Reading a helical minibinder against an AraC effector-binding domain

The target is a bacterial AraC effector-binding domain-containing protein, and the binder is a 67-residue minibinder. The structures and the outcomes below are all computed by a model; none of them is measured, so real binding remains unknown.

Target sequence: MKPIQREEFTVRGLSVRTTNRAETQPETAIIPGLWQEFGRVCGNCAEPVRVYGVYSDYDSDIHGEFAVTAALPGDFPHPGAREVTIPAGTYLSFEGSGPCPATVIALWQKVWEYFARGNAPARTYRCDFEEYTGRESVAIFIGITNGKEENA
Starting design: ETALELLKKMETASPEEREKLMKEIEKKAKEEMKEYKKSGGKPNDPGDVAALILRHLYPFYYFLNRQ

Predicted complex (target, then binder):
Amino acid sequence: MKPIQREEFTVRGLSVRTTNRAETQPETAIIPGLWQEFGRVCGNCAEPVRVYGVYSDYDSDIHGEFAVTAALPGDFPHPGAREVTIPAGTYLSFEGSGPCPATVIALWQKVWEYFARGNAPARTYRCDFEEYTGRESVAIFIGITNGKEENA
Amino acid sequence: ETALELLKKMETASPEEREKLMKEIEKKAKEEMKEYKKSGGKPNDPGDVAALILRHLYPFYYFLNRQ
């Protein structure tokens, strides 16, 4: 993983608001249903070039509410479609290749492990995202503060 | 067999087997979430992994079954 600067860009898709606590309980988890509906729409597409899972609009940190958006870079033909802007900024990138979803799950475990060490840069909690570029190609981008990593 | 172990089987599964495995993984992840919630798990415990599996299952159902 390494710090990377990303330019602002927009994606379009379906959003929900949730908490990590709700998502760890089967009775209240709603992210799976979001992706089911996203997949229903995309099942009529030829082949999406890129797919995004965007975590944004945090009330606070990992303990608060946040938005999750399942999205494409282009049009998303659904009456509830929303546009989400991924802000420009510094992100810590975690890249992986291999069979998914096992690969993206392993990347998230690496993210958790890295930020648990105590010497990681502070997270912004403005926007984090997953970028899927194929069946076996994925990256996770975690928004970090810019001023804590110099000449790294 | 854990949800994560079942997930790894999808790498060599036929399209028909993948659909069946997806349903098994979903069921198992939900069971694991309930089991580890009761045990008062730690960060990155099996319950957190199961929840992570559940919320990522359907993006790859689309990719695995539609390509």

The starting design sits on the target mainly through its third helix. L52 and I53 rest on target I105, with L52 also reaching target W108 and W112. H56 makes hydrogen bonds to target W108 and E130. Further along, Y58 and P59 meet target W35, F60 lies against target C100, P101, V104 and Y132, and F63 covers target V51 and Y132. The second helix adds M33, which nestles among target T24, Q25 and P26, while the first helix brings L7 to target P101 and A102. One awkward spot is R18, whose positive charge lies near that of target R135.

Each candidate below changes the current lead, which at first is this starting design.

Q: V49 sits on the third helix, near the edge of the contact with target Q109. What does the replacement V49->L do?

A: It is predicted to be tolerated, with binding about the same, so the current lead stays unchanged. V49 only grazes target Q109, whereas L49 rests firmly on it. The extra contact brings no clear gain, perhaps because both side chains are greasy and Q109 is polar.

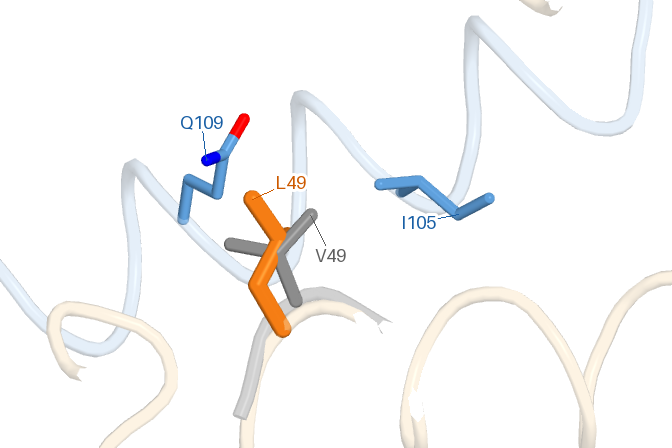
The replacement V49->L near target I105 and Q109, with the old side chain in gray, the new one in orange and the target's residues in blue. Dashes in these pictures mark polar contacts in a single prediction; only those that persist from model to model count as bonds in the text.

Q: One candidate trims two greasy side chains at once, L7->A on the first helix and F60->L on the third. How does the pair fare?

A: The pair is predicted to impair binding, and the current lead is kept. L7 covers target P101 and A102, but A7 just brushes P101. F60 touches target C100, P101, V104 and Y132, while L60 keeps only C100 and P101. Lost greasy surface is a likely reason, though the two replacements are not separated here.

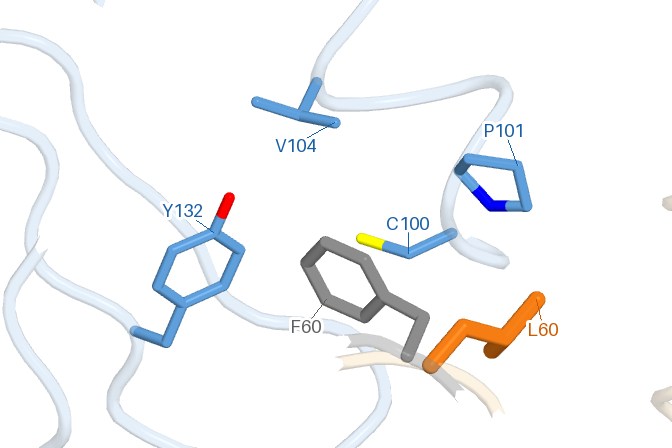
The replacement F60->L, with target C100, P101, V104 and Y132 drawn.

Q: What if two third-helix residues become acidic, as R55->E/L64->E?

A: Binding is predicted to get worse, so neither replacement is carried forward. R55 rests on target I31; E55 still does, but its negative charge now lies close to that of target E23. L64 has only a glancing contact with target C100, and E64 has an equally slight one with target R135. The hydrogen bond from H56 to target W108 also disappears. Repulsion between E55 and E23 may contribute, but the pair is judged only as a whole.

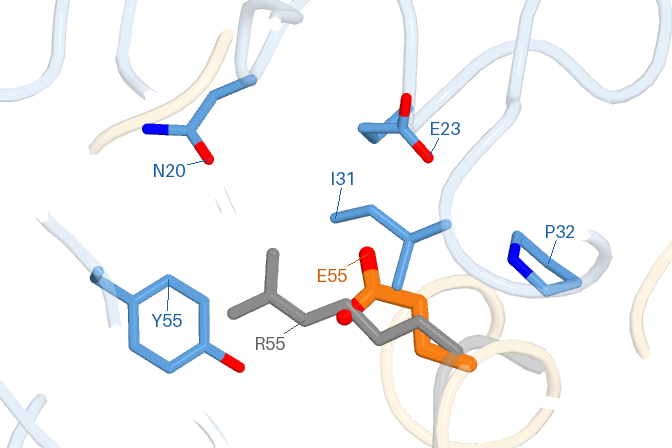
The replacement R55->E, with target N20, E23, I31, P32 and Y55 drawn.

Q: P59 and F60 are neighbors on the third helix. What follows from P59->A/F60->I?

A: This candidate is predicted to improve binding and becomes the current lead, now carrying A59 and I60. A59 still meets target W35, as P59 does. I60 keeps target P101 and V104 but gives up C100 and Y132. Elsewhere, K8 gains target A102 while L7 loses it, and H56 lets go of target V104. The contacts do not explain the gain, since they shrink overall, and the credit cannot be divided between the two replacements.

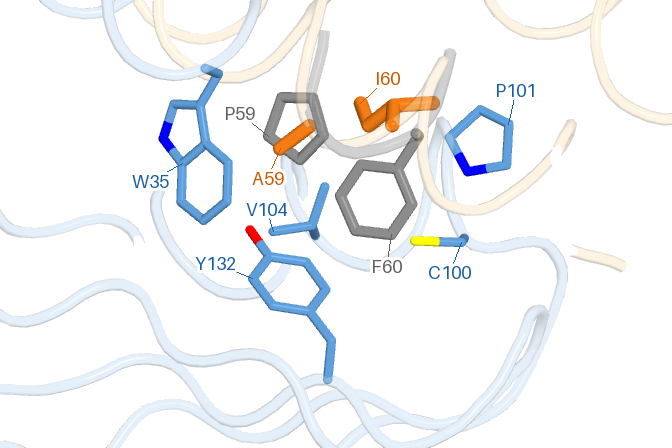
The replacements F60->I and P59->A, with target W35, C100, P101, V104 and Y132 drawn.

Q: Position 49 comes up again, this time with an aromatic ring. How does V49->F do?

A: It is predicted to impair binding, and V49 stays in the current lead. V49 lightly touches target I105 and Q109; F49 presses on Q109 instead. As with leucine, a firmer hold on Q109 is no advantage. The ring's bulk may be hard to house here, although the contacts do not show where any strain falls.

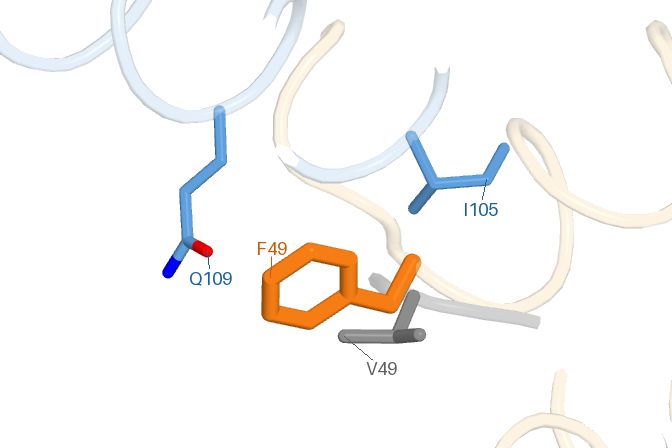
The replacement V49->F, with target I105 and Q109 drawn.

Q: L52 faces target I105, W108 and W112 from the third helix. Does another greasy residue, L52->F, serve as well?

A: No, the replacement is predicted to be severely damaging, and the current lead keeps L52. F52 meets the same three target residues, and loop residue N44 even picks up a contact with target W112. The contact list therefore gives no direct explanation. A plausible inference is that the larger, flat ring fits poorly where leucine sits.

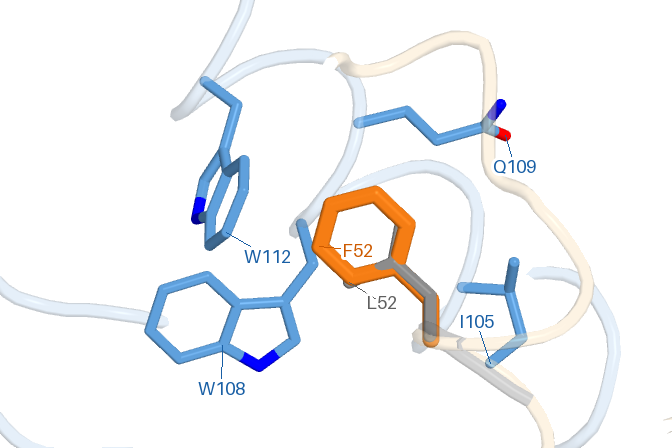
The replacement L52->F, with target I105, W108, Q109 and W112 drawn.

Q: The next candidate combines R18->Y on the second helix with A59->V on the third. The first removes a positive charge near target R135, and the second enlarges a small side chain. What is the result?

A: The pair is predicted to be tolerated, leaving binding about level, so the current lead does not change. Y18 only skims target R135. V59 keeps target W35 and adds P101 and Y132, yet I60 loses V104 and Y62 loses G39. L7, K38 and H56 each gain a contact, while K8 loses one. These gains and losses may roughly cancel.

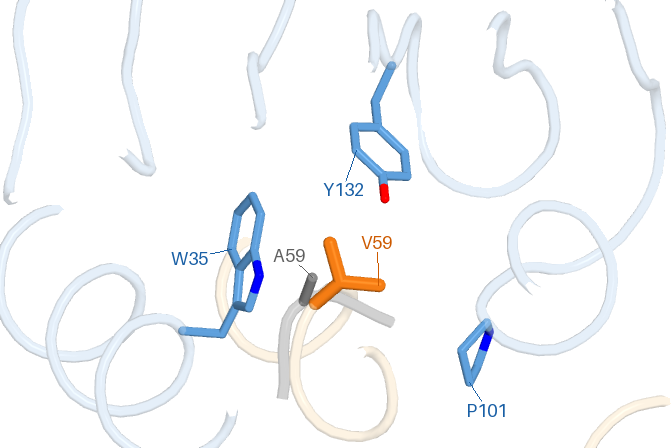
The replacement A59->V, with target W35, P101 and Y132 drawn.

Q: What do two prolines do, D45->P in the loop before the third helix and A59->P within that helix?

A: Together they are predicted to be highly damaging, and the current lead keeps D45 and A59. D45 has a faint contact with target W112, and P45 has none that lasts. P59 still meets target W35. K37 gains a salt bridge with target E27, but R55 loses its hydrogen bond to target N20 and Y58 loses target P32. Proline's stiffness may disturb the helix or its approach, though which proline matters more is unresolved.

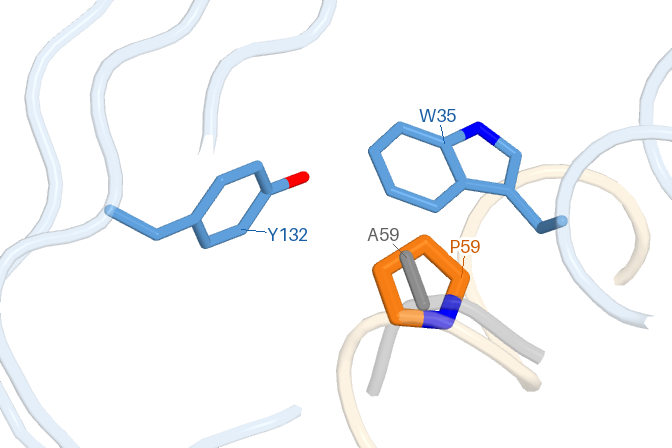
The replacement A59->P, with target W35 and Y132 drawn.

Q: Adjacent third-helix residues both become aromatic in L52->F/I53->Y. How does the candidate rank?

A: It is predicted to impair binding badly, so both originals remain. In the current lead, L52 covers target I105, W108 and W112, and I53 rests on I105. The model cannot place the new candidate reliably, so its contacts cannot be read. Since L52->F alone is already predicted to be severely damaging, it may account for much of this, while the share of I53->Y is unknown.

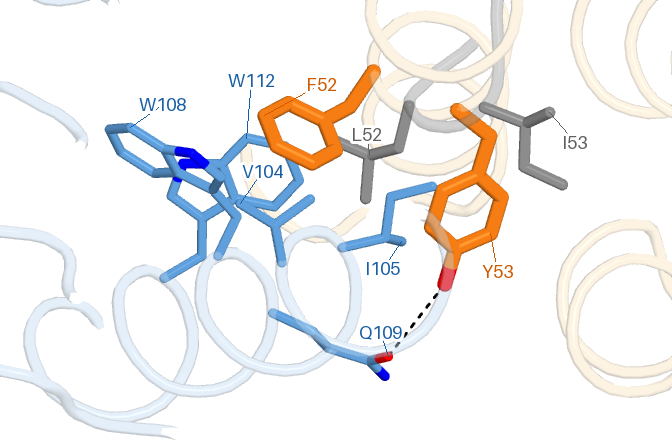
The replacements L52->F and I53->Y, with target V104, I105, W108, Q109 and W112 drawn.

Q: On the second helix, M33 reaches target T24, Q25 and P26. What if it becomes a shorter, branched residue, M33->I?

A: The replacement is predicted to be strongly damaging, and M33 stays. I33 holds on to target P26 but loses T24 and Q25. Nearby, K34 lets go of target P26, and L54 lets go of target P32. Methionine's longer side chain probably spans this patch in a way isoleucine cannot.

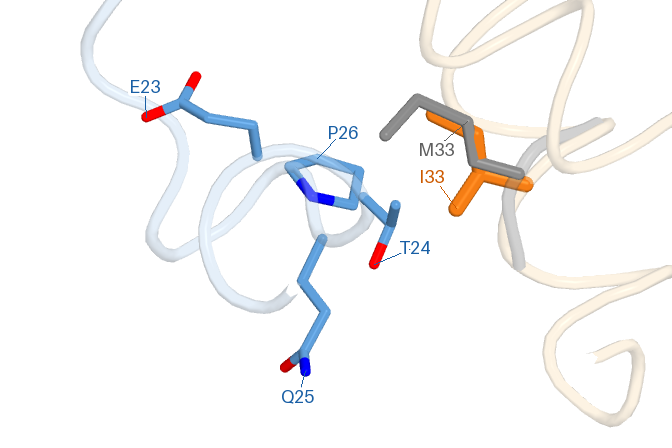
The replacement M33->I, with target E23, T24, Q25 and P26 drawn.

Q: A candidate puts large rings at two places, N44->W in the loop and I60->F on the third helix. Does it gain from them?

A: It is predicted to bind far worse, and the current lead stands. W44 reaches target W112 but gives up N44's hydrogen bond to target N20 and its contact with target I62. F60 does regain target C100 and Y132. Against that, R55 loses its hydrogen bond to N20, and H56 loses its bond to W108. The lost polar links may outweigh the added aromatic contact, with neither replacement singled out.

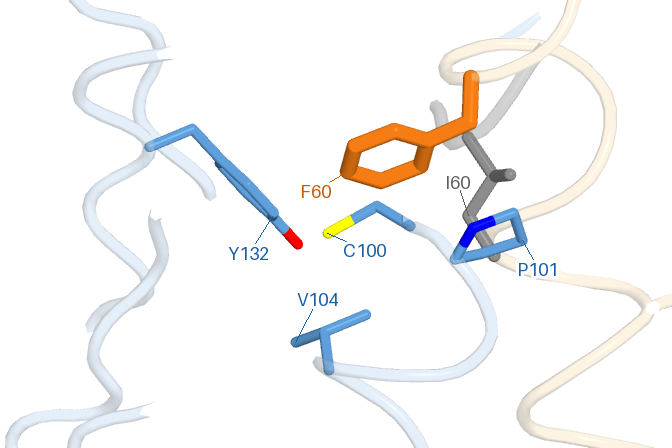
The replacement I60->F, with target C100, P101, V104 and Y132 drawn.

Q: Would a polar ring suit position 33, as M33->H?

A: This too is predicted to be heavily damaging, so methionine is retained. H33 gains a hydrogen bond to the backbone of target T24 and still touches that residue, but it loses target Q25 and P26. K34 and L54 lose the same contacts as they do with isoleucine. One new hydrogen bond seems a poor trade for methionine's broad greasy contact.

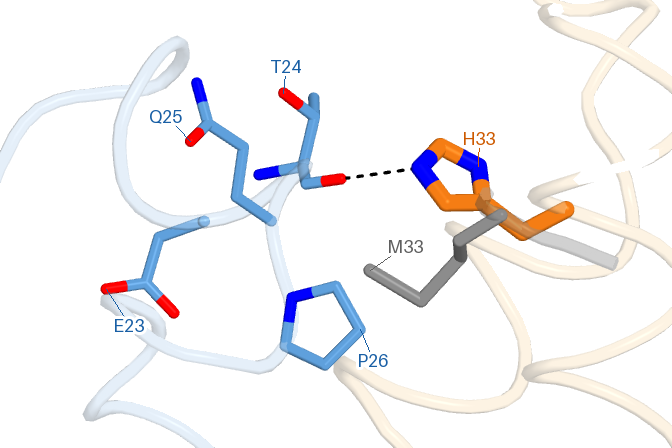
The replacement M33->H, with target E23, T24, Q25 and P26 drawn.

Q: What happens when a charge is removed and another added on the third helix, by R55->L/Y62->E?

A: The pair is predicted to be very damaging, and the current lead keeps R55 and Y62. R55 hydrogen-bonds to target N20 and lies against E23 and I31, while Y62 covers target F38, G39 and C42. The new complex is modelled too uncertainly for its contacts to be trusted. Leucine cannot offer R55's charge or hydrogen bond, and glutamate is a poor match for Y62's greasy surroundings, so either could be at fault.

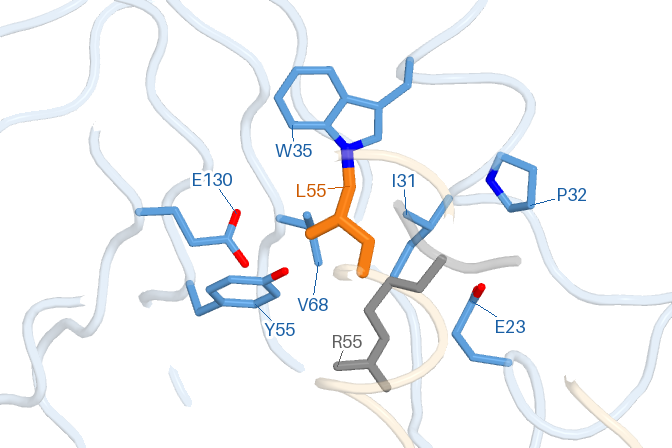
The replacement R55->L, with target E23, I31, P32, W35, Y55, V68 and E130 drawn.

Q: R66 lies near the end of the third helix, close to target E47 and P48. What does the shorter, uncharged R66->N do?

A: It is predicted to be advantageous, and N66 joins the current lead. R66 makes only slight contact with target E47 and P48. N66 instead forms a hydrogen bond to the backbone of target C45. As the only replacement here, it earns the gain itself, and that more definite polar contact is a likely reason.

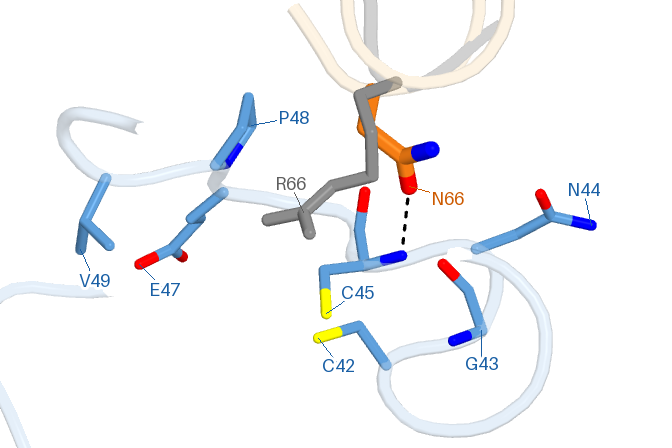
The replacement R66->N, with target C42, G43, N44, C45, E47, P48 and V49 drawn.

Q: L64 now rests on target P101. Can L64->F do more from the same place?

A: The replacement is predicted to impair binding, and L64 is kept. F64 leaves target P101 and settles against target R135. The hydrogen bond from N66 to the backbone of C45 is lost as well. The larger ring may not fit beside P101 as leucine does.

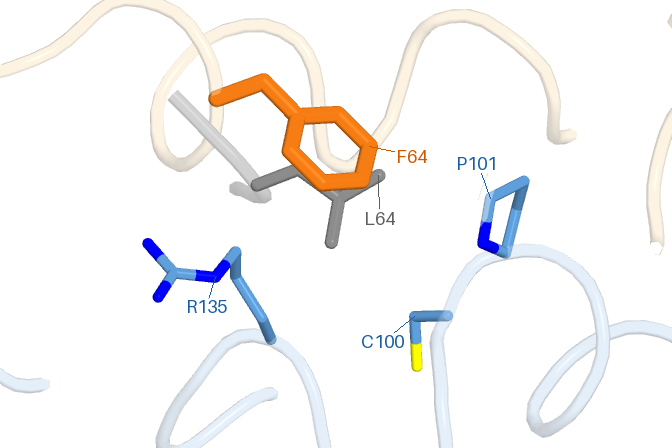
The replacement L64->F, with target C100, P101 and R135 drawn.

Q: The next candidate makes two modest-looking swaps, K30->R on the second helix and Q67->E at the chain's end. Where does it land?

A: It is predicted to be severely damaging, so the current lead is unchanged. R30 keeps target P26 and adds a hydrogen bond to its backbone. E67, however, loses Q67's hydrogen bond to the backbone of target R135 and has no lasting contact. The whole binder shifts, trading several contacts elsewhere. Losing the Q67 link may matter, but the pair does not prove it.

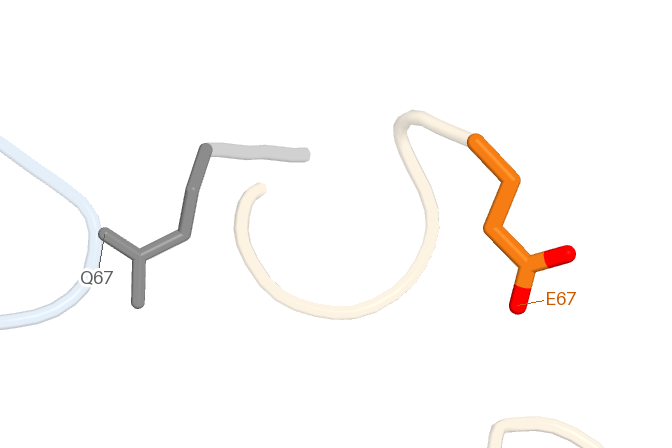
The replacement Q67->E, with the old binder laid onto the new pose and no target residue close enough to be drawn.

Q: What does L52->Y/Q67->M bring, with a polar ring in the middle of the third helix and a greasy side chain at the end?

A: Binding is predicted to be much worse, and both originals stay. L52 touches target I105, W108 and Q109, but Y52 keeps only W108. M67 gains target T133 while losing the hydrogen bond to the backbone of R135. N66 also loses its bond to C45. Tyrosine's size and polarity may suit this greasy site badly, though Q67->M could share the blame.

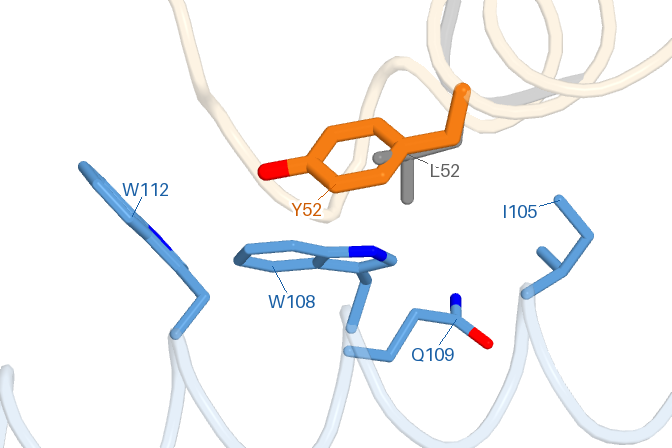
The replacement L52->Y, with target I105, W108, Q109 and W112 drawn.

Q: A loop residue gains a negative charge and a third-helix ring gives way to a small greasy side chain in N44->D/F63->V. What is the outcome?

A: The candidate is predicted to improve binding and becomes the current lead, with D44 and V63. N44 rests on target N20, while D44 moves to target R21, where opposite charges may help. V63 keeps target Y132 and gains C100, but gives up V51, T133, G134 and R135. N66 loses its hydrogen bond to C45, so that bond is not essential to the better ranking. The two replacements share the credit.

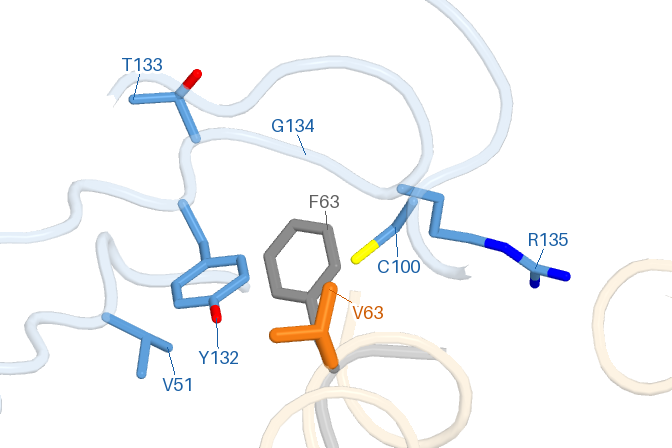
The replacement F63->V, with target V51, C100, Y132, T133, G134 and R135 drawn.

That last lead is the overall best, predicted to bind far better than the starting design, and its interface is modelled with confidence. It differs by N44->D, P59->A, F60->I, F63->V and R66->N.

Final design: ETALELLKKMETASPEEREKLMKEIEKKAKEEMKEYKKSGGKPDDPGDVAALILRHLYAIYYVLNNQ

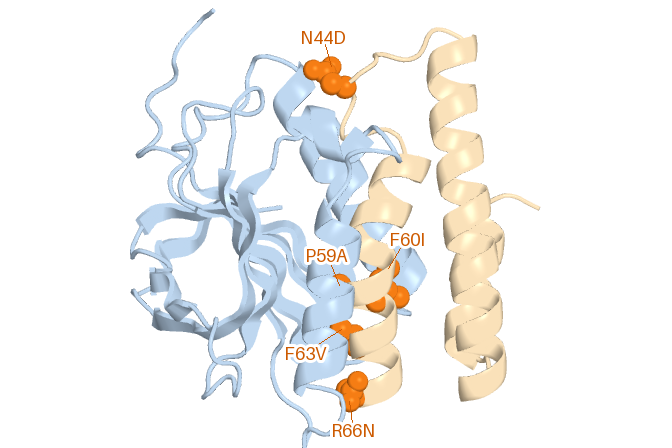
The whole final complex, with the target in pale blue, the binder in pale orange and the side chains that differ from the start as orange spheres.

What does this target want from a binder? The predictions favor a third helix with greasy side chains of the right size. Position 52 carries much of the interface, against target I105, W108 and Q109, and it favors leucine: phenylalanine alone is strongly damaging, and tyrosine fails in a pair. Position 33 favors methionine over target T24, Q25 and P26, since isoleucine and histidine each fail alone. Leucine at 64, against target P101, is preferred to phenylalanine. At 49, valine suffices; leucine is tolerated, but phenylalanine is not.

Compact residues also look favorable at 59, 60 and 63, where alanine, isoleucine and valine appear in the best design. That lesson is less certain, because each arrives with a partner.

Polar groups help where they have a clear role. Asparagine at 66 is advantageous on its own, even though its hydrogen bond is absent from the final model. Arginine at 55, beside target N20 and E23, is worth keeping, as is tyrosine at 62, near target F38, G39 and C42. Glutamine at 67 and aspartate at 44, near target R135 and R21, also look suitable. The evidence for these four comes only from paired replacements.

The predictions advise against large rings at 49, 52 and 64, and against an acid at 55 near target E23. They also urge caution with prolines at 45 and 59. Above all, they warn against counting contacts: several candidates gain or keep contacts and still rank worse, while two of the improvements give some up.